# Mutating an antibody Fv against an Rrf2 family regulator

The target is an Rrf2 family transcriptional regulator from an uncultured Marvinbryantia species, and the sequence here may cover just one domain.

Target sequence: MKVGTQFSIAVHAMLMVAYFPEVKITSEVVAQSVGCNPVIIRNAFAKLKRANLLLTKSGKGKTELARSADEISLWDIYSAIEGPDAEFIFKIHTGTSGICPVGSQICDILREHLTTAANAMKNELSAIKLSDLKNELNHKKPEK

Starting Fv: VH: QVQLVQSGAEVKKPGASVKVSCKASGYTFTGFEMSWVRQAPGQGLEWMGVIDPDGDASYAQKLQGRVTMTTDTSTSTAYMELRSLRSDDTAVYYCARVNPWSYDVWGQGTTVTVSS VL: DIQMTQSPSSLSASVGDRVTITCRASEDIEILLSWYQQKPGKAPKLLIYAADDLETGVPSRFSGSGSGTDFTLTISSLQPEDFATYYCQQLKRKGTFGQGTKLEIK

Folding the sequences together gives this model.
């Protein structure tokens, strides 16, 4: 599992598309805002388009949200970046010995607890909409 | 080093047209919009319009019909043409690279003088 | 079109003074406001974007605040090099500018 910067960069990119609907948002513009190489943004855009979170109008190349910001959750973005195995946040080793009391039981014991933790993460990310983050930007608190 | 270099000063008669160029370097030209802003002597900055990477332009209402903005991606150059010039079009004309949050790079300006 | 109204149109101040310039938008522009400094014969220079974020290389005596329709540029301790005209610009739609504030050093 790589809960690295790919997810947060994708959220950043999606938020820019949502926040600036009157401006063509390109991978170069997003990369300038993120502080990264534009290739990283193009890769994120490709994953987000495949997941039907972004679209490009035919013939114009303008990137837009495929659905309302109210309808896009952080879980949707996470799933787009992680792909088909997004729900398997934790990996558990296999092939343990059946003759040891620990080896015969550990995978089942861990699986139950890790599934509960993964479901909690999914539920929390699903409750946060892209529009919620956009509204937080609009109500930015003064720093001191 | 991101640069915008504009064409030289122009002197025109009323009724003529002017076409100012803005050559970009140091960045991917098609990744950013370009805006044109003018400033009459002793006056403030006046937004004229913006052209996006696909060549679609939006203009200030008072200039609609007299201004055309274009790009040539093969030379990384933006153009602004103002037609039917009047004496009150005398100004310094700037191009500026557009980010959604700011105009971060400006050309040096092109003085256009309209006089009889 | 979104109209931007700056206040005051001009002001005089002494070195070391705290100076405040305001900008009002005719409609909600969220945080999409930038501030520029312009000296005679020069192109405008970006000072602040997104209402309160300083551009790289801008001295920390410059600060911005506000959201929605009311915005403020503050210079906490005026320096001789701050003699200039200051412009706000909204970037929500069509990028219009305020009329400018000329700052003169007494």
């Amino acid at each position: 599992m790589k809960v690295g910067t790919q997810f947060s960069i994708a959220v950043h990119a999606m938020l820019m598309v949502a926040y600036f609907p009157e401006v063509k948002i390109t991978s170069e513009v997003v990369a300038q805002s993120v502080g990264c190489n534009p290739v990283i943004i193009r890769n994120a855009f490709a994953k987000l388009k495949r997941a039907n979170l972004l679209l490009t109008k035919s013939g114009k190349g303008k990137t837009e949200l495929a659905r309302s910001a109210d309808e896009i959750s952080l879980w949707d973005i996470y799933s787009a970046i992680e792909g088909p195995d997004a729900e398997f946040i934790f990996k558990i080793h296999t092939g343990t010995s059946g003759i040891c009391p620990v080896g015969s039981q550990i995978c089942d014991i861990l699986r139950e607890h890790l599934t509960t933790a993964a479901n909690a993460m999914k539920n929390e990310l699903s409750a946060i909409k892209l529009s919620d983050l956009k509204n937080e930007l609009n109500h930015k608190k003064p720093e001191k | 080093q991101v640069q915008l270099v504009q064409s030289g000063a122009e002197v025109k008669k009323p009724g003529a047209s002017v076409k100012v160029s803005c050559k970009a370097s140091g960045y991917t030209f098609t990744g950013f919009e370009m805006s044109w802003v003018r400033q009459a002597p002793g006056q403030g900055l006046e937004w004229m319009g913006v052209i996006d990477p696909d060549g679609d332009a939006s203009y200030a209402q008072k200039l609609q019909g007299r201004v055309t903005m274009t790009t040539d991606t093969s030379t990384s150059t933006a153009y602004m043409e103002l037609r039917s010039l009047r004496s009150d079009d005398t100004a310094v004309y700037y191009c500026a690279r557009v980010n959604p949050w700011s105009y971060d790079v400006w050309g040096q300006g092109t003085t256009v003088t309209v006089s009889s | 079109d979104i109209q931007m109204t700056q206040s005051p149109s001009s002001l005089s101040a002494s070195v070391g003074d705290r100076v405040t310039i305001t900008c009002r938008a005719s409609e909600d522009i969220e945080i999409l406001l930038s501030w520029y400094q312009q000296k005679p014969g020069k192109a405008p220079k970006l000072l602040i974007y997104a209402a309160d974020d300083l551009e790289t290389g801008v001295p920390s005596r410059f600060s911005g605040s506000g959201s929605g329709t009311d915005f403020t540029l503050t210079i906490s301790s005026l320096q001789p090099e701050d003699f200039a005209t200051y412009y706000c610009q909204q970037l929500k739609r069509k990028g219009t500018f305020g009329q400018g504030t000329k700052l003169e050093i007494k």

The site combines helical target residues (M16, Y19, E28, V29, Q32, S33) with loop residues (F20, E22 through T26, K60, K141). Numbering runs sequentially along each chain, without an antibody numbering scheme. All structures and binding effects below are a model's predictions, and none has been measured.

In the starting complex, heavy P100 and W101 of CDR-H3 rest on target F20 and V29. CDR-H1 lies along target T26 and E28, CDR-H2 faces target K24, and CDR-L1 meets target Y19. Each mutant is built on and compared with the incumbent, the best design so far.

## Heavy N99->L

This CDR-H3 mutation is predicted to strengthen binding, and the mutant becomes the incumbent.

The asparagine only grazes target V29 and Q32, and the leucine only grazes Q32. Elsewhere, light D53 gains a salt bridge to target K141, while light D52 loses its bridge to target K140 and light E30 leaves target Y19. These contacts don't readily explain the gain. Leucine may simply be more comfortable than a polar amide beside the greasy tip of the loop.

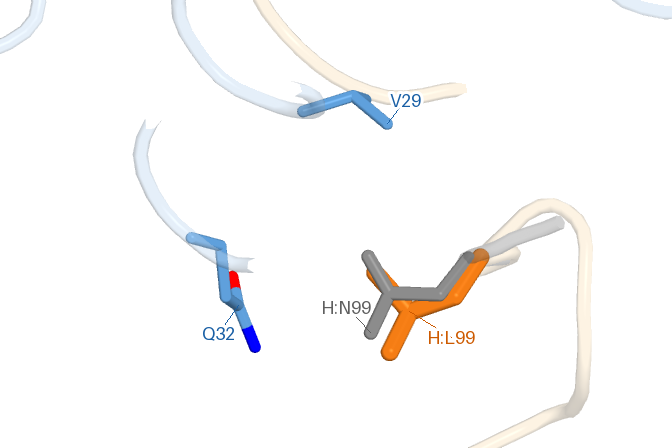
Heavy N99->L near target V29 and Q32, with the old side chain in gray, the new one in orange and target residues in blue. Each close-up shows one of several predicted models, with close polar atoms joined by dashes; some don't hold up in repeat predictions, and the text doesn't count them.

## Heavy G31->D + F32->T + L99->F

Together these are predicted to weaken binding sharply, so the incumbent stays.

The model cannot place this mutant reliably, leaving only the old contacts to reason from. In CDR-H1, the heavy G31 backbone hydrogen-bonds to target T26, and heavy F32 lies against target E28 and V29. Aspartate could be repelled by target E28, threonine covers less than a ring, and phenylalanine may crowd target Q32. Any of them could be responsible.

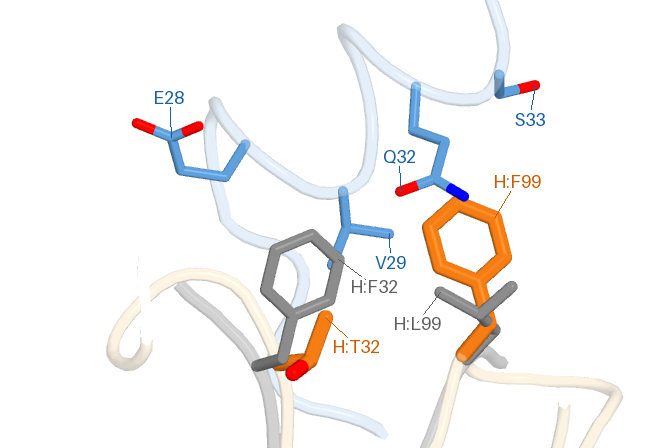
Heavy L99->F and F32->T, laid onto the earlier design's pose, with target E28, V29, Q32 and S33.

## Heavy E33->Y + L99->D + light L32->G

A large weakening of binding is predicted here, and the combination is dropped.

No dependable pose emerges. In the incumbent, heavy E33 brushes target V23 and K24, heavy L99 brushes target Q32, and light L32 sits against target Y19 and F20. Glycine removes that light-chain side chain, and aspartate brings a charge next to the hydrophobic CDR-H3 tip. Both are plausible costs, but the three mutations cannot be judged separately.

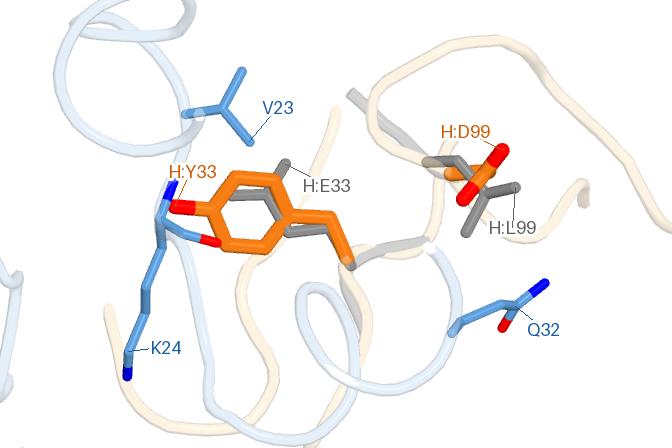
Heavy E33->Y and L99->D, laid onto the earlier design's pose, with target V23, K24 and Q32.

## Light D52->E

Predicted binding is essentially unchanged, and the incumbent keeps its place.

This CDR-L2 aspartate makes glancing contact with target K141. Glutamate carries the same charge one carbon farther and also reaches target K140, but touches both lysines too lightly, it seems, to matter.

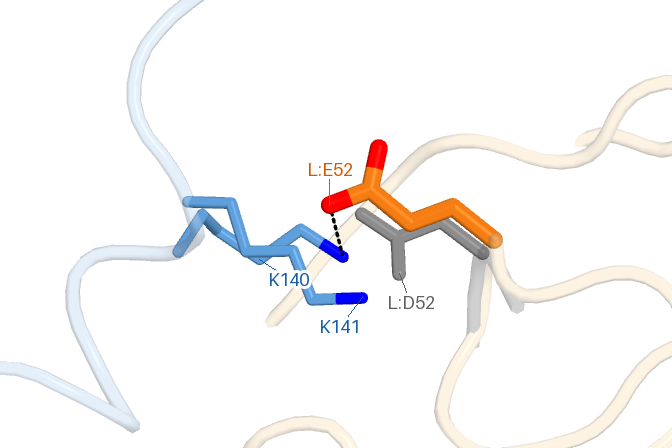
Light D52->E beside target K140 and K141.

## Heavy E33->Y + light D52->E + E55->Q

This trio is predicted to strengthen binding, and all three mutations pass into the new incumbent.

Where heavy E33 only skims target V23 and K24, tyrosine settles against both and hydrogen-bonds to the K24 backbone. Heavy D52 and D56 in CDR-H2 also gain salt bridges to that lysine. Neither light E52 nor Q55 holds a consistent target contact, and light D53 loses its bridge to target K141.

The contacts point toward the tyrosine, whose ring can cover a lysine's aliphatic stem while nearby acids meet its charged tip. Light D52->E was also neutral alone. Still, light E55->Q comes along too, so the credit cannot be assigned firmly.

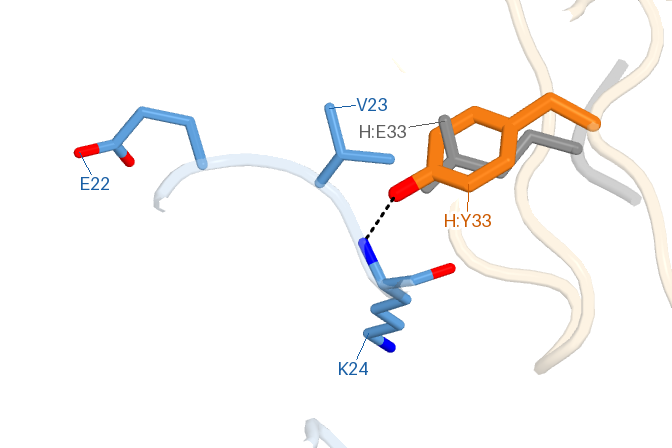
Heavy E33->Y with target E22, V23 and K24.

## Heavy P53->T

Threonine at this CDR-H2 position is predicted to strengthen binding, and it is carried forward.

The incumbent's proline has no persistent contact with the target, whereas threonine nestles against target T26. Neighboring heavy D54 now leans on target K24, although heavy R97 gives up a hydrogen bond to target Q32. A small, partly polar side chain suits a threonine partner, and removing the proline ring may let the loop settle closer.

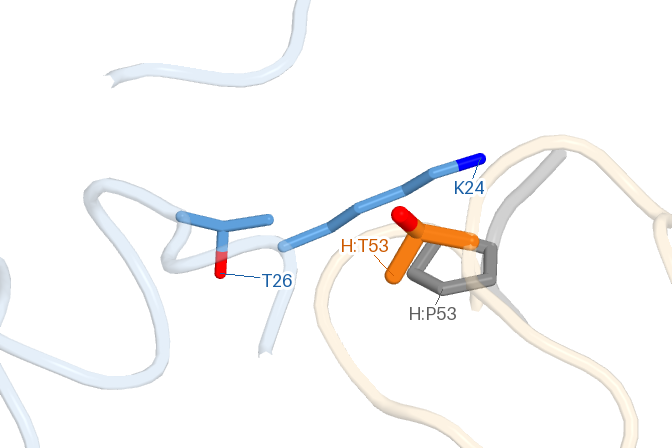
Heavy P53->T with target K24 and T26.

## Heavy G31->Y

On its own, this mutation is predicted to weaken binding drastically. The incumbent keeps its glycine.

Heavy G31 hydrogen-bonds to target T26 through its backbone, and with tyrosine there the complex has no trustworthy pose. Such a close approach may leave little room for a side chain, or may need a backbone shape that glycine adopts easily. Either reading also fits the earlier mutant containing heavy G31->D.

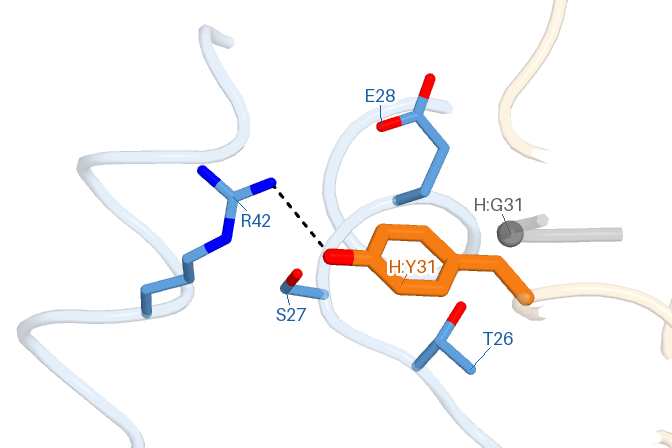
Heavy G31->Y with target T26, S27, E28 and R42.

## Light L32->I

The swap is predicted to weaken binding, so leucine stays in CDR-L1.

Leucine rests on target F20, while isoleucine touches both Y19 and F20. Light E30 also gains contact with target Y19 and a hydrogen bond to target N138, but heavy D54 no longer lies snugly against target K24. The added contacts don't account for the outcome. Perhaps the beta-branched side chain shifts the Fv at the heavy chain's expense.

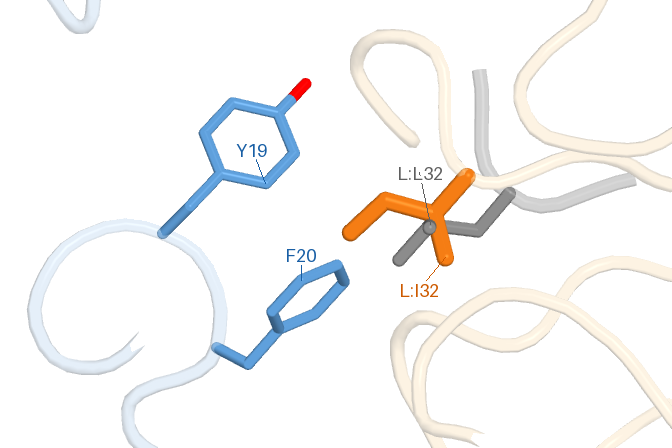
Light L32->I against target Y19 and F20.

## Heavy F32->P + D54->Y + R97->K

These three are predicted to weaken binding severely, and none is kept.

The mutant's placement is too uncertain to read contacts from. Proline removes the heavy F32 ring from target E28 and V29 and constrains the CDR-H1 backbone. Tyrosine removes the charge of heavy D54, which sits against target K24 and K60 and forms a salt bridge with K24. Heavy R97 only brushes target Q32, so lysine looks milder, though its effect isn't isolated.

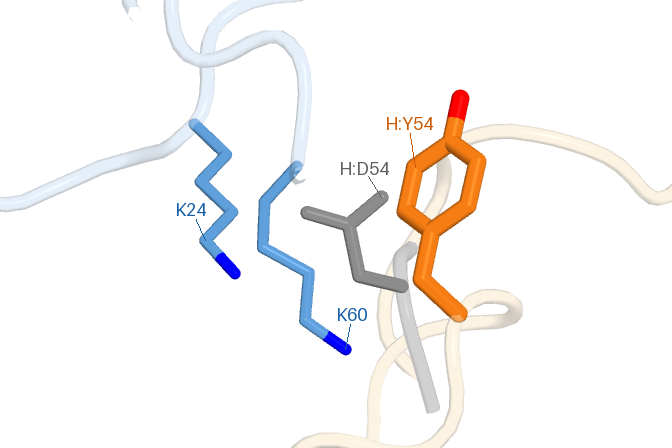
Heavy D54->Y, laid onto the earlier design's pose, with target K24 and K60.

## Heavy F32->H + Y33->K + light A50->W

Again the mutations are predicted to weaken binding greatly, leaving the incumbent in place.

There is no reliable new pose. Histidine offers target V29 a more polar ring than heavy F32 does, and lysine puts a positive charge where heavy Y33 holds target K24. Light A50 in CDR-L2 makes a backbone hydrogen bond to target K141, which a bulky tryptophan might disturb. The damage could come from any or all of these.

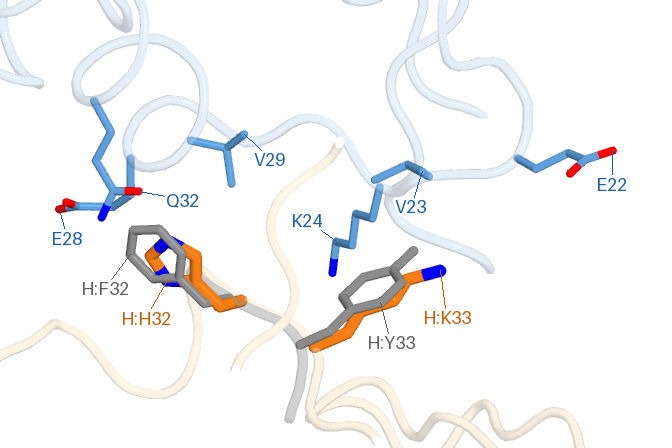
Heavy F32->H and Y33->K with target E22, V23, K24, E28, V29 and Q32.

## Light E52->D

Going back to aspartate is predicted to leave binding about the same, so the incumbent retains glutamate.

In the current incumbent, light E52 lies against target K141 and forms a salt bridge with it. Aspartate does both as well. As with the forward swap, the acid's length seems unimportant, probably because lysine is flexible enough to meet either.

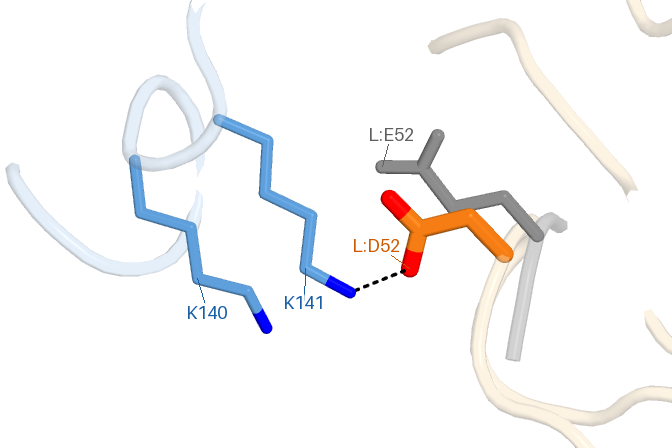
Light E52->D beside target K140 and K141.

## Heavy Y33->D

Aspartate here is predicted to weaken binding by a wide margin and is rejected.

Tyrosine covers target K24 and hydrogen-bonds to its backbone. Aspartate does neither, merely grazing target V23, and heavy T53 also loses touch with target T26. An acid near a lysine sounds attractive, but this position apparently needs reach and surface more than charge, consistent with the original glutamate's slight contact.

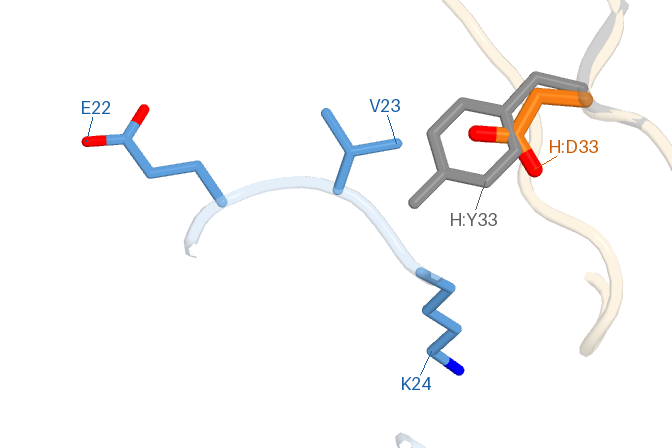
Heavy Y33->D with target E22, V23 and K24.

## Heavy P100->V + W101->T + light E52->D

This set is predicted to weaken binding steeply, and the incumbent stands.

The model finds no convincing pose. In the incumbent, heavy P100 sits on target F20 and V29, and heavy W101 spans target M16, F20, V29 and S33. Threonine cannot cover that largely hydrophobic patch, and valine lacks proline's hold on the loop shape. Since light E52->D is neutral alone, the CDR-H3 pair is the likely cause, though their shares are unknown.

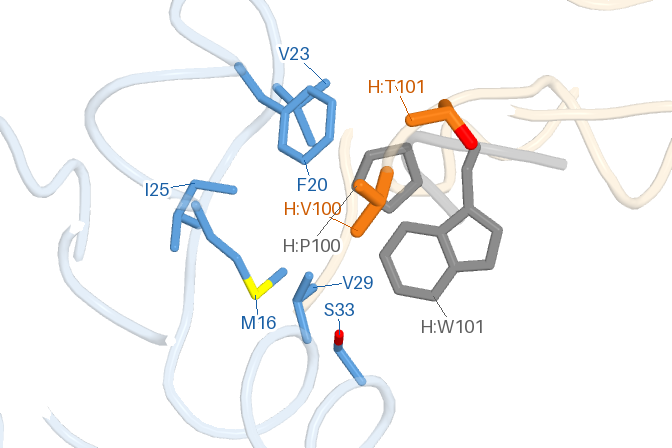
Heavy P100->V and W101->T with target M16, F20, V23, I25, V29 and S33.

## Heavy Y33->N

Asparagine is also predicted to weaken binding substantially, so tyrosine remains.

Like aspartate, it just skims target V23 and gives up tyrosine's hold on target K24. Heavy D52 and D56 lose their salt bridges to that lysine, and heavy T53 leaves target T26. Because a neutral side chain fares badly too, negative charge alone is unlikely to explain the aspartate result. The tyrosine probably helps position the target loop against CDR-H2.

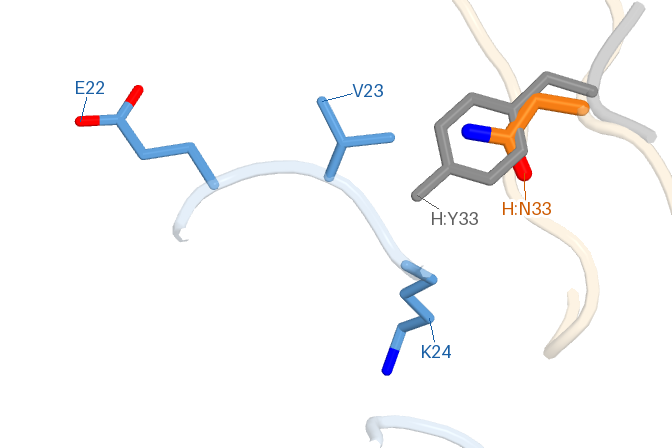
Heavy Y33->N with target E22, V23 and K24.

## What the predictions favor against this target

The best design overall carries heavy E33->Y + P53->T + N99->L and light D52->E + E55->Q. It is predicted to bind far more strongly than the starting Fv, with moderate confidence in the modelled interface.

Final Fv: VH: QVQLVQSGAEVKKPGASVKVSCKASGYTFTGFYMSWVRQAPGQGLEWMGVIDTDGDASYAQKLQGRVTMTTDTSTSTAYMELRSLRSDDTAVYYCARVLPWSYDVWGQGTTVTVSS VL: DIQMTQSPSSLSASVGDRVTITCRASEDIEILLSWYQQKPGKAPKLLIYAAEDLQTGVPSRFSGSGSGTDFTLTISSLQPEDFATYYCQQLKRKGTFGQGTKLEIK

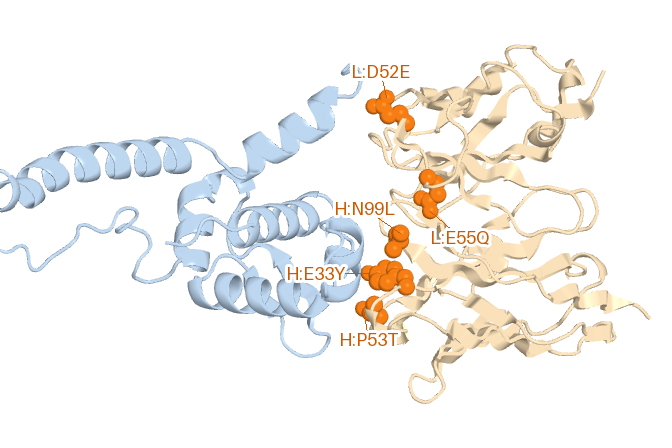
The whole final complex, with the target in pale blue, the binder in pale orange and side chains that differ from the start as orange spheres.

At the hydrophobic patch of target M16, F20 and V29, the predictions favor keeping heavy P100 and W101, with heavy F32 on target E28 and V29. That advice rests on contacts and combined mutants. Single mutations support leucine over asparagine at heavy 99, which meets target Q32 in the final model, and leucine over isoleucine at light 32, on target F20.

At the target's K24 to T26 loop, they favor tyrosine at heavy 33, threonine at heavy 53 and glycine at heavy 31. Heavy D52, D54 and D56 supply negative charge around target K24 and K60. At light 52, near target K141, either acid serves, while the value of light Q55 is unresolved.

The changes to avoid are bulk at heavy 31, short polar side chains at heavy 33 and, less certainly, stripping the aromatic rings from heavy 32 and 101.